User: My target is an HTH ArsR-type domain-containing protein from Campylobacterota. What site does my 68-residue minibinder cover?

Target: MLDMQAKIKIFKALGNETRFLIFKNVFTGGYTCSIDKKDPKVEVSAHATCVSTIAEHFEFSLPTISKHLKELREANIITMEKKGNKIYIEPNVEIVRELGGCFGTLADNFDKNRELFFGDVVVS

Starting binder: SEEEFEELVEEMEVAFMEAFVPLALSGRLSDESERRFMRAMQRIDNEPPDEEEARRIFEEMARILRSQ

Modelled complex:
Amino acid sequence: MLDMQAKIKIFKALGNETRFLIFKNVFTGGYTCSIDKKDPKVEVSAHATCVSTIAEHFEFSLPTISKHLKELREANIITMEKKGNKIYIEPNVEIVRELGGCFGTLADNFDKNRELFFGDVVVS
Amino acid sequence: SEEEFEELVEEMEVAFMEAFVPLALSGRLSDESERRFMRAMQRIDNEPPDEEEARRIFEEMARILRSQ
């Protein structure tokens, strides 16, 4: 159960116009970032890979996205999980559910939508 | 007291964000309303207001949420 101080931290992290837009896009379906090494001798960090992937969806600079992504992760409201060559950026649905009933319903909708999007390779 | 005011401002910010976030994520706020709300919130965080200004900002935020 989140106490008031934990809520304050989370909502201050969401209280930035640019950062909220990034979170909103994560909330609608998440991001999958692929570690695509053009040179096998060059290591690319998970953070840098995801910043580049997110930048394709916004007109914000890479440093701006990097800062906001870091702040969202430090507030524990989004998660970043590496599985093989892919990095998944998703809302922390456990935390979102603990923020209240309305947030719990939205978290449930995200889980359902992710199942649909994740398996969607169909050409419409 | 100054400490009581600061605590009240933080509690009000949380209360308003708890109302705002579900509306924004469900698409029930226009893009303009979202921007106006977030900018009001940032004004509180960037330049902590006195009691009179805080009241005005929170009243604007309430009006935005009520108009949806």
């Amino acid at each position: 159960m989140l106490d008031m101080q934990a809520k304050i931290k989370i909502f201050k992290a969401l209280g930035n116009e640019t950062r909220f837009l990034i979170f909103k896009n994560v909330f609608t379906g998440g991001y999958t970032c692929s570690i695509d090494k053009k040179d096998p001798k060059v290591e690319v960090s998970a953070h840098a890979t995801c910043v580049s992937t997110i930048a394709e969806h916004f007109e914000f600079s890479l440093p701006t996205i990097s800062k906001h992504l870091k702040e969202l992760r430090e507030a524990n409201i989004i998660t970043m999980e590496k599985k093989g060559n892919k990095i998944y950026i998703e809302p922390n649905v456990e935390i979102v559910r603990e923020l209240g009933g309305c947030f719990g319903t939205l978290a449930d909708n995200f889980d359902k939508n992710r199942e649909l999007f994740f398996g969607d390779v169909v050409v419409s | 007291s100054e400490e009581e005011f600061e605590e009240l401002v933080e509690e009000m910010e949380v209360a308003f964000m708890e109302a705002f976030v579900p509306l924004a994520l469900s698409g029930r706020l226009s893009d303009e309303s979202e921007r106006r709300f977030m900018r009001a919130m940032q004004r509180i965080d960037n330049e902590p207001p006195d009691e009179e200004e805080a009241r005005r900002i929170f009243e604007e935020m309430a009006r935005i949420l009520r108009s949806q």

Expert: A mostly helical surface, where target F11, L14, F20 and F103 form a hydrophobic patch bordered by K7, K12, E17 and K24. All structures and binding effects here are computed, not measured.

User: I'll name binder residues first, then their target partners. V14 touches M4, K7, I8 and F11; P22 touches C102 and F103; Q42 meets N16 and hydrogen-bonds to E17's backbone. V14M+P22F+Q42N: good idea or bad idea?

Expert: Bad idea; predicted binding drops, and the starting design remains the baseline. No reliable pose emerges. Larger side chains at 14 and 22 may crowd the interface.

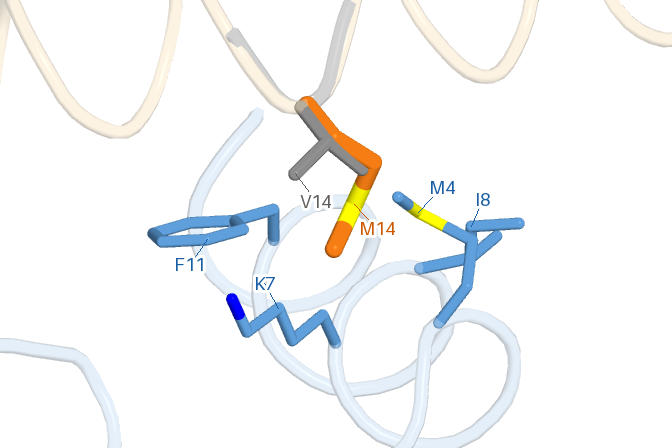
V14M is overlaid on the baseline pose, with the old side chain gray, the new one orange and target M4, K7, I8 and F11 blue. Dashes in these pictures mark polar contacts in a single prediction; the text goes by what most predictions agree on, which may be fewer bonds.

User: V14 sits against I8 and F11, L25 against K24, F27 and L106, and R39 salt-bridges E17. Is V14N+L25R+R39Q deleterious?

Expert: Yes, it is predicted to be deleterious, and its placement is uncertain. Making two hydrophobic contacts polar while removing a charge pair could explain that.

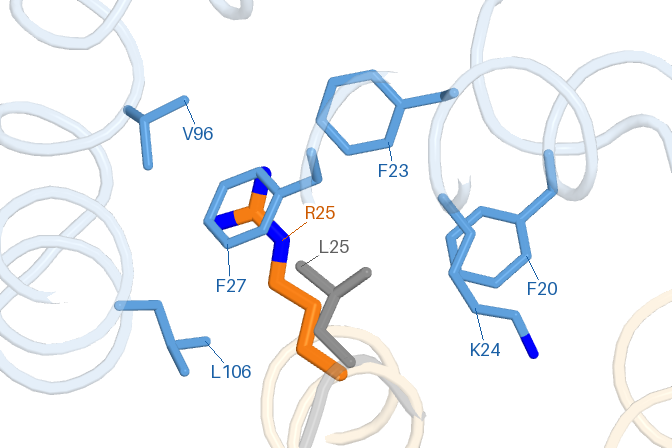
L25R is overlaid near target K24, F27 and L106.

User: M38 lies against G15, N16, E17 and F20, while M41 only grazes G15. Would M38F+M41V count as affinity-maturing?

Expert: Yes, predicted affinity rises greatly, and this becomes the baseline. F38 keeps the same partners and V41 settles against target G15. Binder M17, V21 and L25 gain contacts with target G15, L14 and F20, respectively. Glycine leaves backbone exposed, so a flat ring and a compact valine may fit it more closely, though neither substitution can be credited alone.

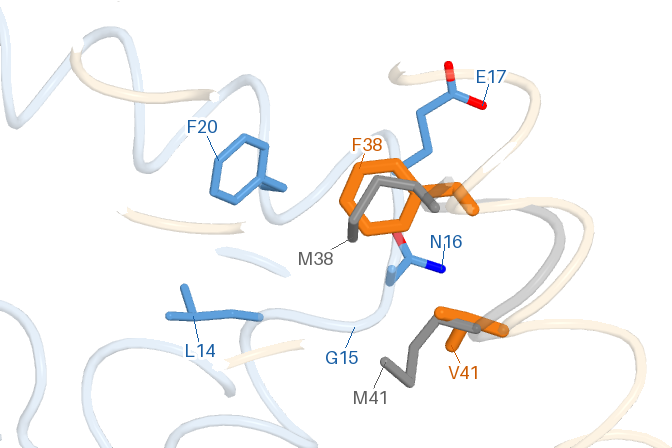
M38F+M41V appears with target G15, N16, E17 and F20.

User: P22 contacts C102 and F103, E34 salt-bridges K24, and V41 touches G15. What's your verdict on P22Y+E34S+V41T?

Expert: Unfavourable; modelled binding falls sharply, with no dependable pose. Tyrosine, like phenylalanine earlier, may be too bulky at 22, though the other substitutions could contribute.

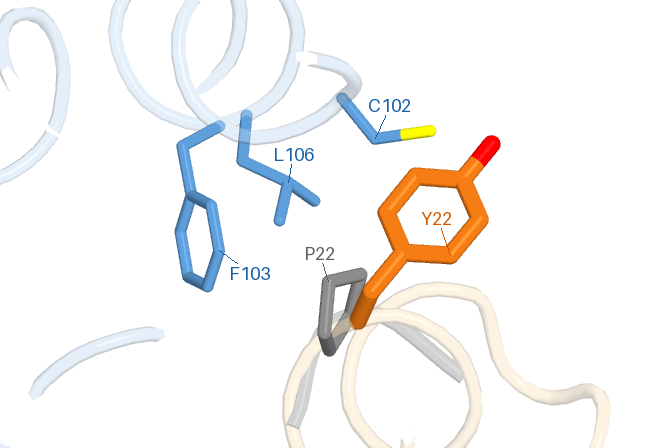
P22Y is superimposed beside target C102, F103 and L106.

User: E13 pairs with K12, V14 touches I8 and F11, and R35 brushes E17. Is E13K+V14L+R35L a good idea or a bad one?

Expert: A bad one; expected binding drops steeply. The new contacts are unclear, but lysine may repel target K12, and leucine may overfill valine's space.

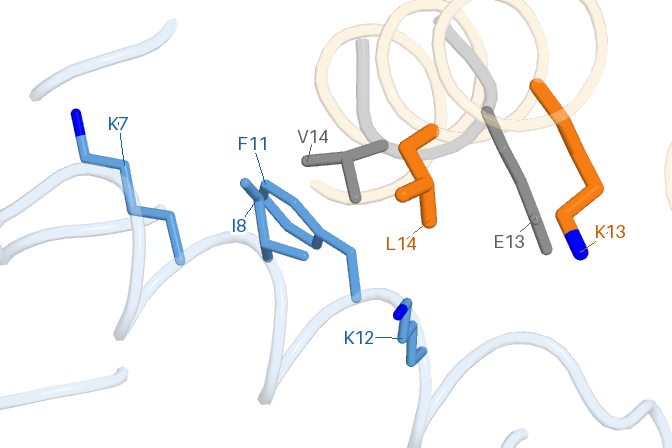
E13K+V14L is shown with target I8, F11 and K12.

User: M17 touches F11, L14 and G15, and F38 covers G15 through E17 plus F20. Is M17F+F38Y deleterious?

Expert: Yes, strongly so in the prediction. Both residues keep their partners, and Y38 hydrogen-bonds to target L14's backbone. However, the pose shifts: binder L8 and M12 reach target F117, while binder E13, V21 and P22 lose target K12, L14 and C102, respectively. Accommodating the larger groups may cost more than the hydrogen bond returns.

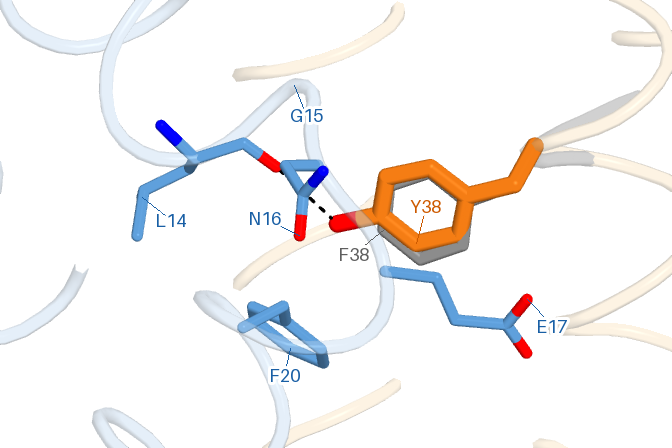
F38Y appears near target L14, G15 and F20, with the old binder laid onto the new pose.

User: V14 meets I8 and F11, while A24 and F38 both touch target F20. Would V14W+A24Y+F38H mature affinity?

Expert: No, it severely erodes predicted affinity, leaving no clear pose. Large rings may not fit at 14 and 24, and histidine is more polar than phenylalanine.

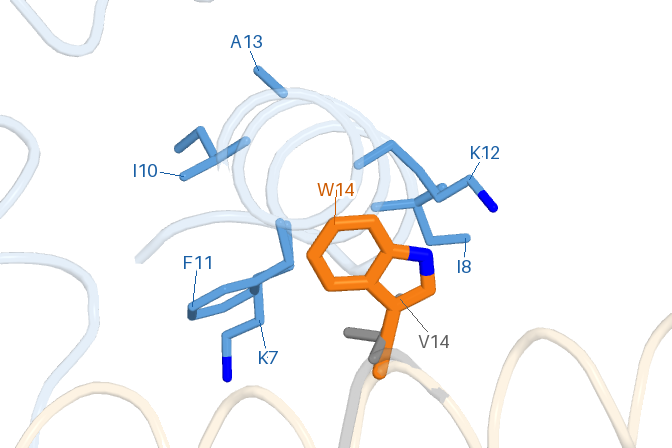
V14W is overlaid near target K7, I8 and F11.

User: E18 salt-bridges K7 and touches F11; F38 covers the G15 patch. Your verdict on E18M+F38Y?

Expert: Unfavourable; computed binding goes far down, and the arrangement is unresolved. Methionine cannot keep the salt bridge, and tyrosine's hydroxyl may again disturb the fit.

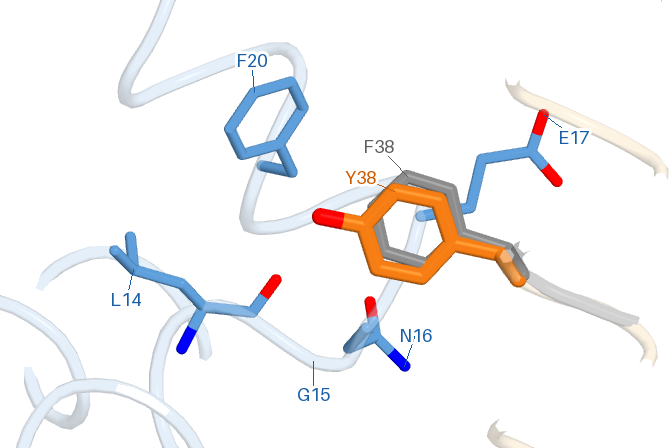
F38Y is superimposed beside target G15, N16 and F20.

User: L25 contacts target F20, F23, K24, F27 and L106, and F38 rests on the G15 patch. L25R+F38M: good idea or bad?

Expert: Bad; predicted binding drops heavily, without a trustworthy pose. Arginine would bring charge among aromatic rings and near target K24, while restoring methionine may loosen the packing at 38.

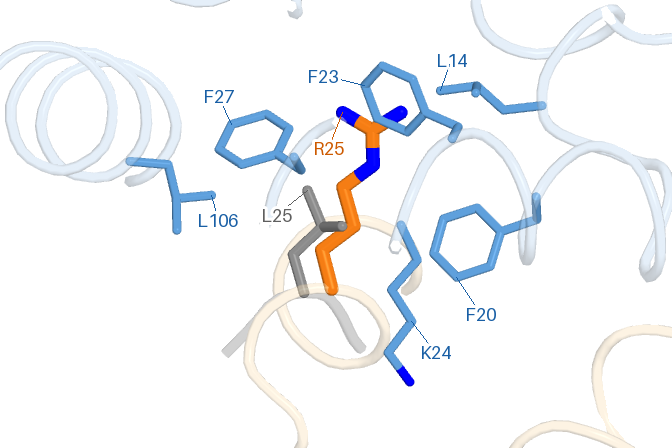
L25R is overlaid among target F20, F23, K24 and F27.

User: E34 pairs with K24, and F38 spans target G15 through E17 and F20. Is E34M+F38N deleterious?

Expert: Yes, modelled binding is much weaker. The contacts cannot be assigned, but small, polar asparagine probably cannot replace the ring's broad surface.

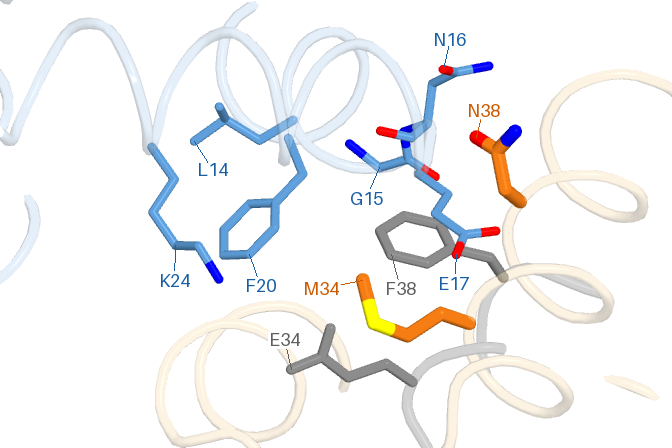
E34M+F38N is shown with target G15, E17, F20 and K24.

User: Binder F20 touches the target's own F20, while A15 and E32 have no steady partners. Is A15F+F20L+E32R affinity-maturing?

Expert: No, expected affinity erodes badly, and no firm pose emerges. Losing the contact between two rings may matter, although the other substitutions could act indirectly.

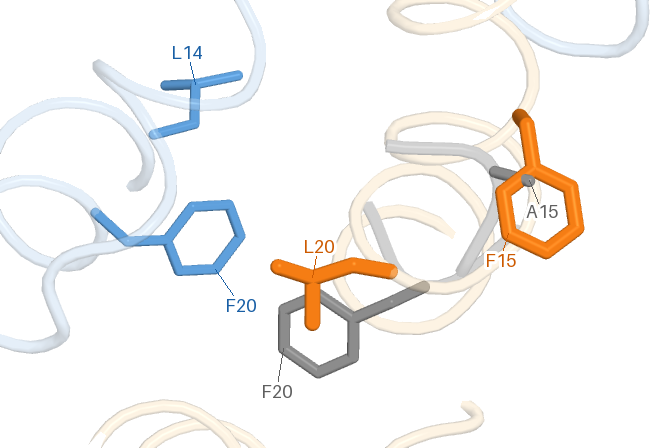
A15F+F20L is overlaid near target L14 and F20.

User: L25 nestles against target F20, F23 and F27, and R35 skims E17. What verdict does L25V+R35Y get?

Expert: Unfavourable; predicted binding falls a long way, with uncertain geometry. Valine may be too short to reach those rings, and it favours helices less than leucine does.

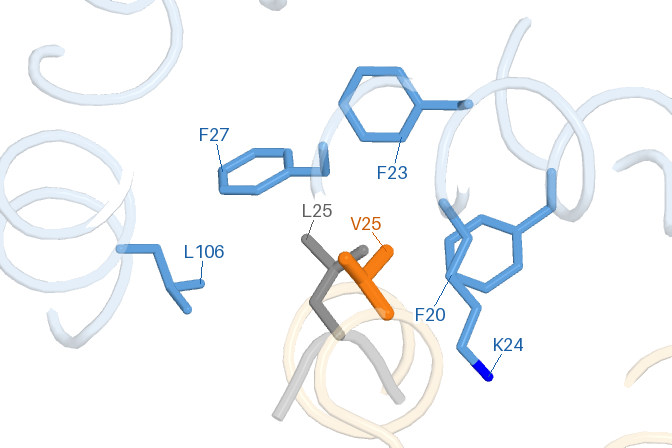
L25V is superimposed among target F20, F23 and F27.

User: E18 contacts K7 and F11, and F38 lies over G15. Good idea or bad: E18L+F38Y?

Expert: Bad idea; computed binding drops sharply, and the binder has no settled position. As with E18M+F38Y, a hydrophobic replacement forfeits the charge pair, but its effect cannot be separated from tyrosine's.

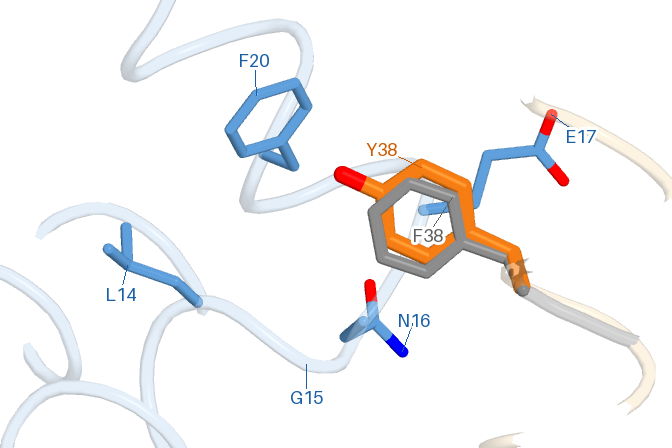
F38Y is overlaid beside target L14, G15 and E17.

User: E18 pairs with K7, P22 meets C102 and F103, and F38 covers G15. Is E18A+P22S+F38L deleterious?

Expert: Yes, the predicted loss is large, with no reliable contacts to read. It plausibly gives up charge pairing and hydrophobic surface at once.

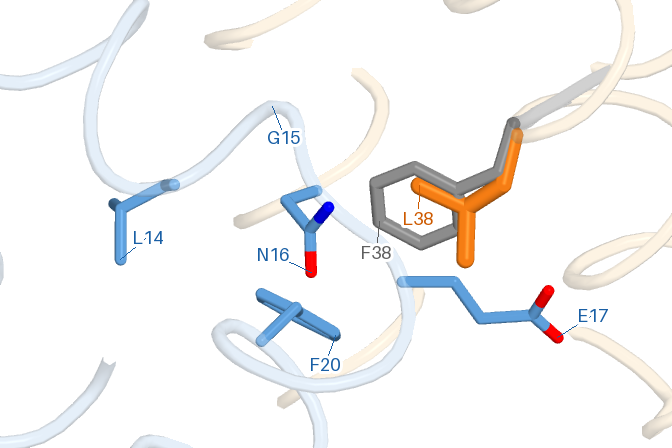
F38L is superimposed near target G15, N16 and F20.

User: E13 and E18 salt-bridge K12 and K7, respectively, and F38 sits on G15. Would E13K+E18R+F38W mature affinity?

Expert: No, it greatly erodes modelled affinity, and the pose is undetermined. Both charge reversals probably repel target lysines, and tryptophan may be oversized.

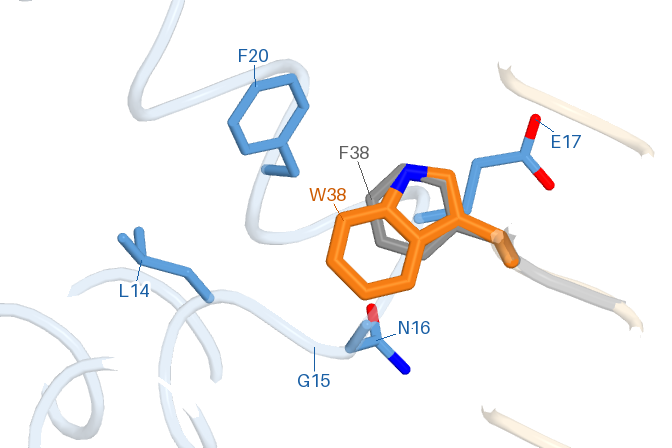
F38W is overlaid against target G15, E17 and F20.

User: E10 touches I8, E13 salt-bridges K12, and E34 salt-bridges K24. Your verdict on E10D+E13Y+E34L?

Expert: Favourable; predicted binding goes up, making this the baseline. D10 keeps target I8 and takes over the salt bridge to K12. Y13 lies against target F11 and K12 and hydrogen-bonds to F11's backbone. L34 trades its salt bridge for packing against target E17, F20 and L21. Binder M17, V21 and L25 lose target G15, L14 and L106, respectively. The added packing, with K12 still paired, probably outweighs those losses, though the credit belongs to the combination.

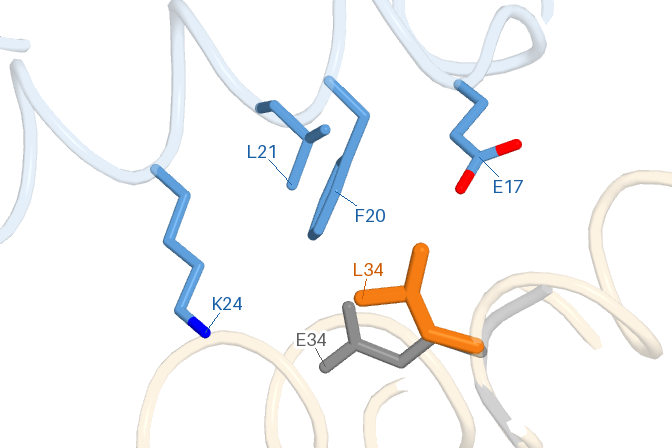
E34L appears with target E17, F20, L21 and K24.

User: E18 contacts K7 and F11, and binder F20 meets target F20. E18R+F20L: good idea or bad?

Expert: Bad idea; expected binding plunges, without a credible pose. Arginine would face the like-charged target K7, and leucine gives up an aromatic contact; either could be responsible.

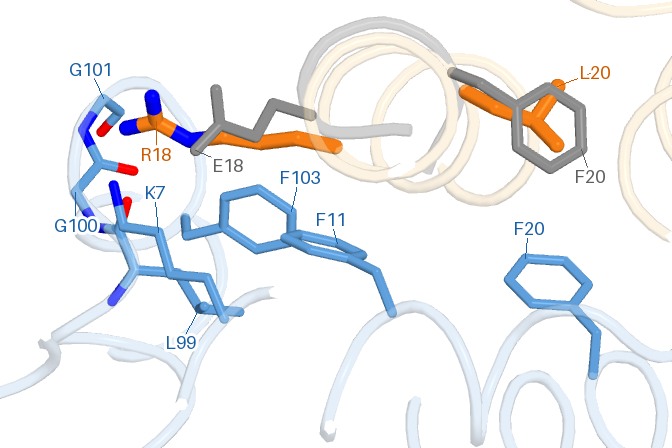
E18R+F20L is overlaid near target K7, F11 and F20.

User: Y13 engages F11 and K12, E18 pairs with K7, and L25 touches target F20, F23, K24 and F27. Is Y13W+E18M+L25I deleterious?

Expert: Yes, it is predicted to be highly deleterious, and its docking is unclear. It removes the hydrogen-bonding tyrosine and a salt bridge, while isoleucine's branching may fit poorly at 25.

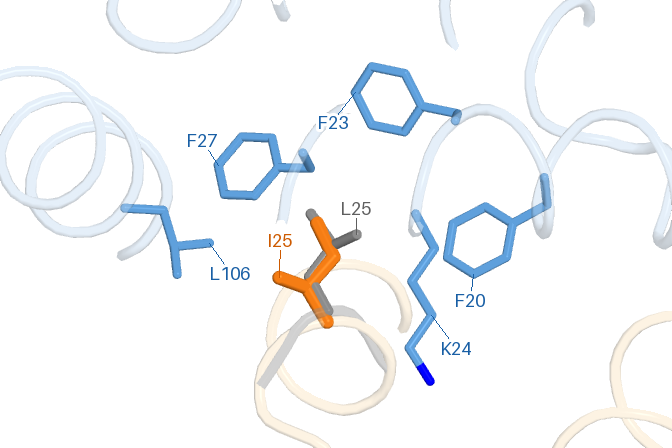
L25I is superimposed beside target F23, K24 and F27.

User: V21 touches target F11, F20 and F103, and A24 touches target F20. Would V21F+A24Q be affinity-maturing?

Expert: No, computed affinity erodes severely, with no convincing pose. These small residues face the middle of the aromatic patch, so larger ones may hold the helix away.

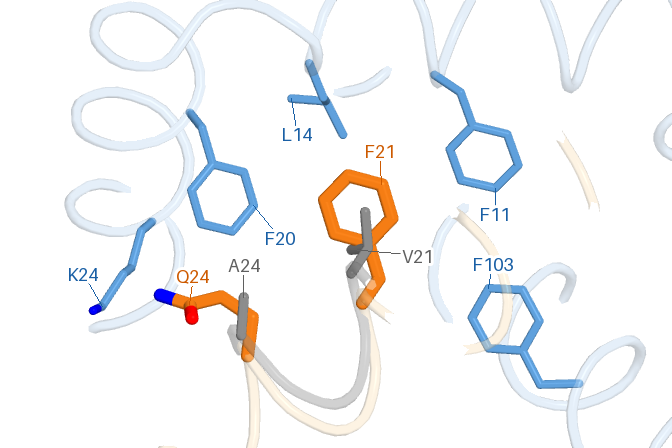
V21F+A24Q is shown with target F11, F20 and F103.

User: Which variant is best overall?

Expert: The one carrying E10D+E13Y+E34L+M38F+M41V. It has a confidently modelled interface and is predicted to bind far better than the starting design.

Final binder: SEEEFEELVDEMYVAFMEAFVPLALSGRLSDESLRRFFRAVQRIDNEPPDEEEARRIFEEMARILRSQ

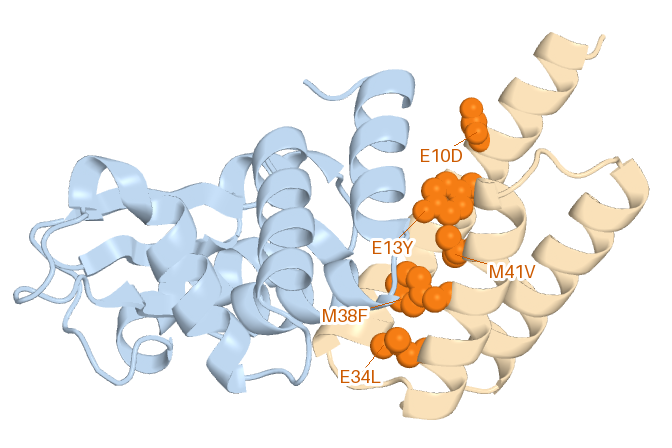
The final complex shows the target in pale blue and the binder in pale orange, with substituted side chains as orange spheres.

User: What does this target want from a binder?

Expert: The predictions favour a closely fitted hydrophobic face. On the binder's first helix, compact V14, V21, P22 and A24 join M17, F20 and L25 to cover the target's aromatic patch. On the second, F38 with V41 suits the surface around target G15. At the edges, they favour acidic D10 and E18 opposite target K12 and K7, alongside Y13 for packing and a backbone hydrogen bond, and L34 against target F20 and L21.

They disfavour variants that enlarge the compact positions, put positive charge at 13, 18 or 25, remove the acid at 18, or replace binder F20, L25 or F38. Every variant combines substitutions, so these preferences for individual positions remain inferences.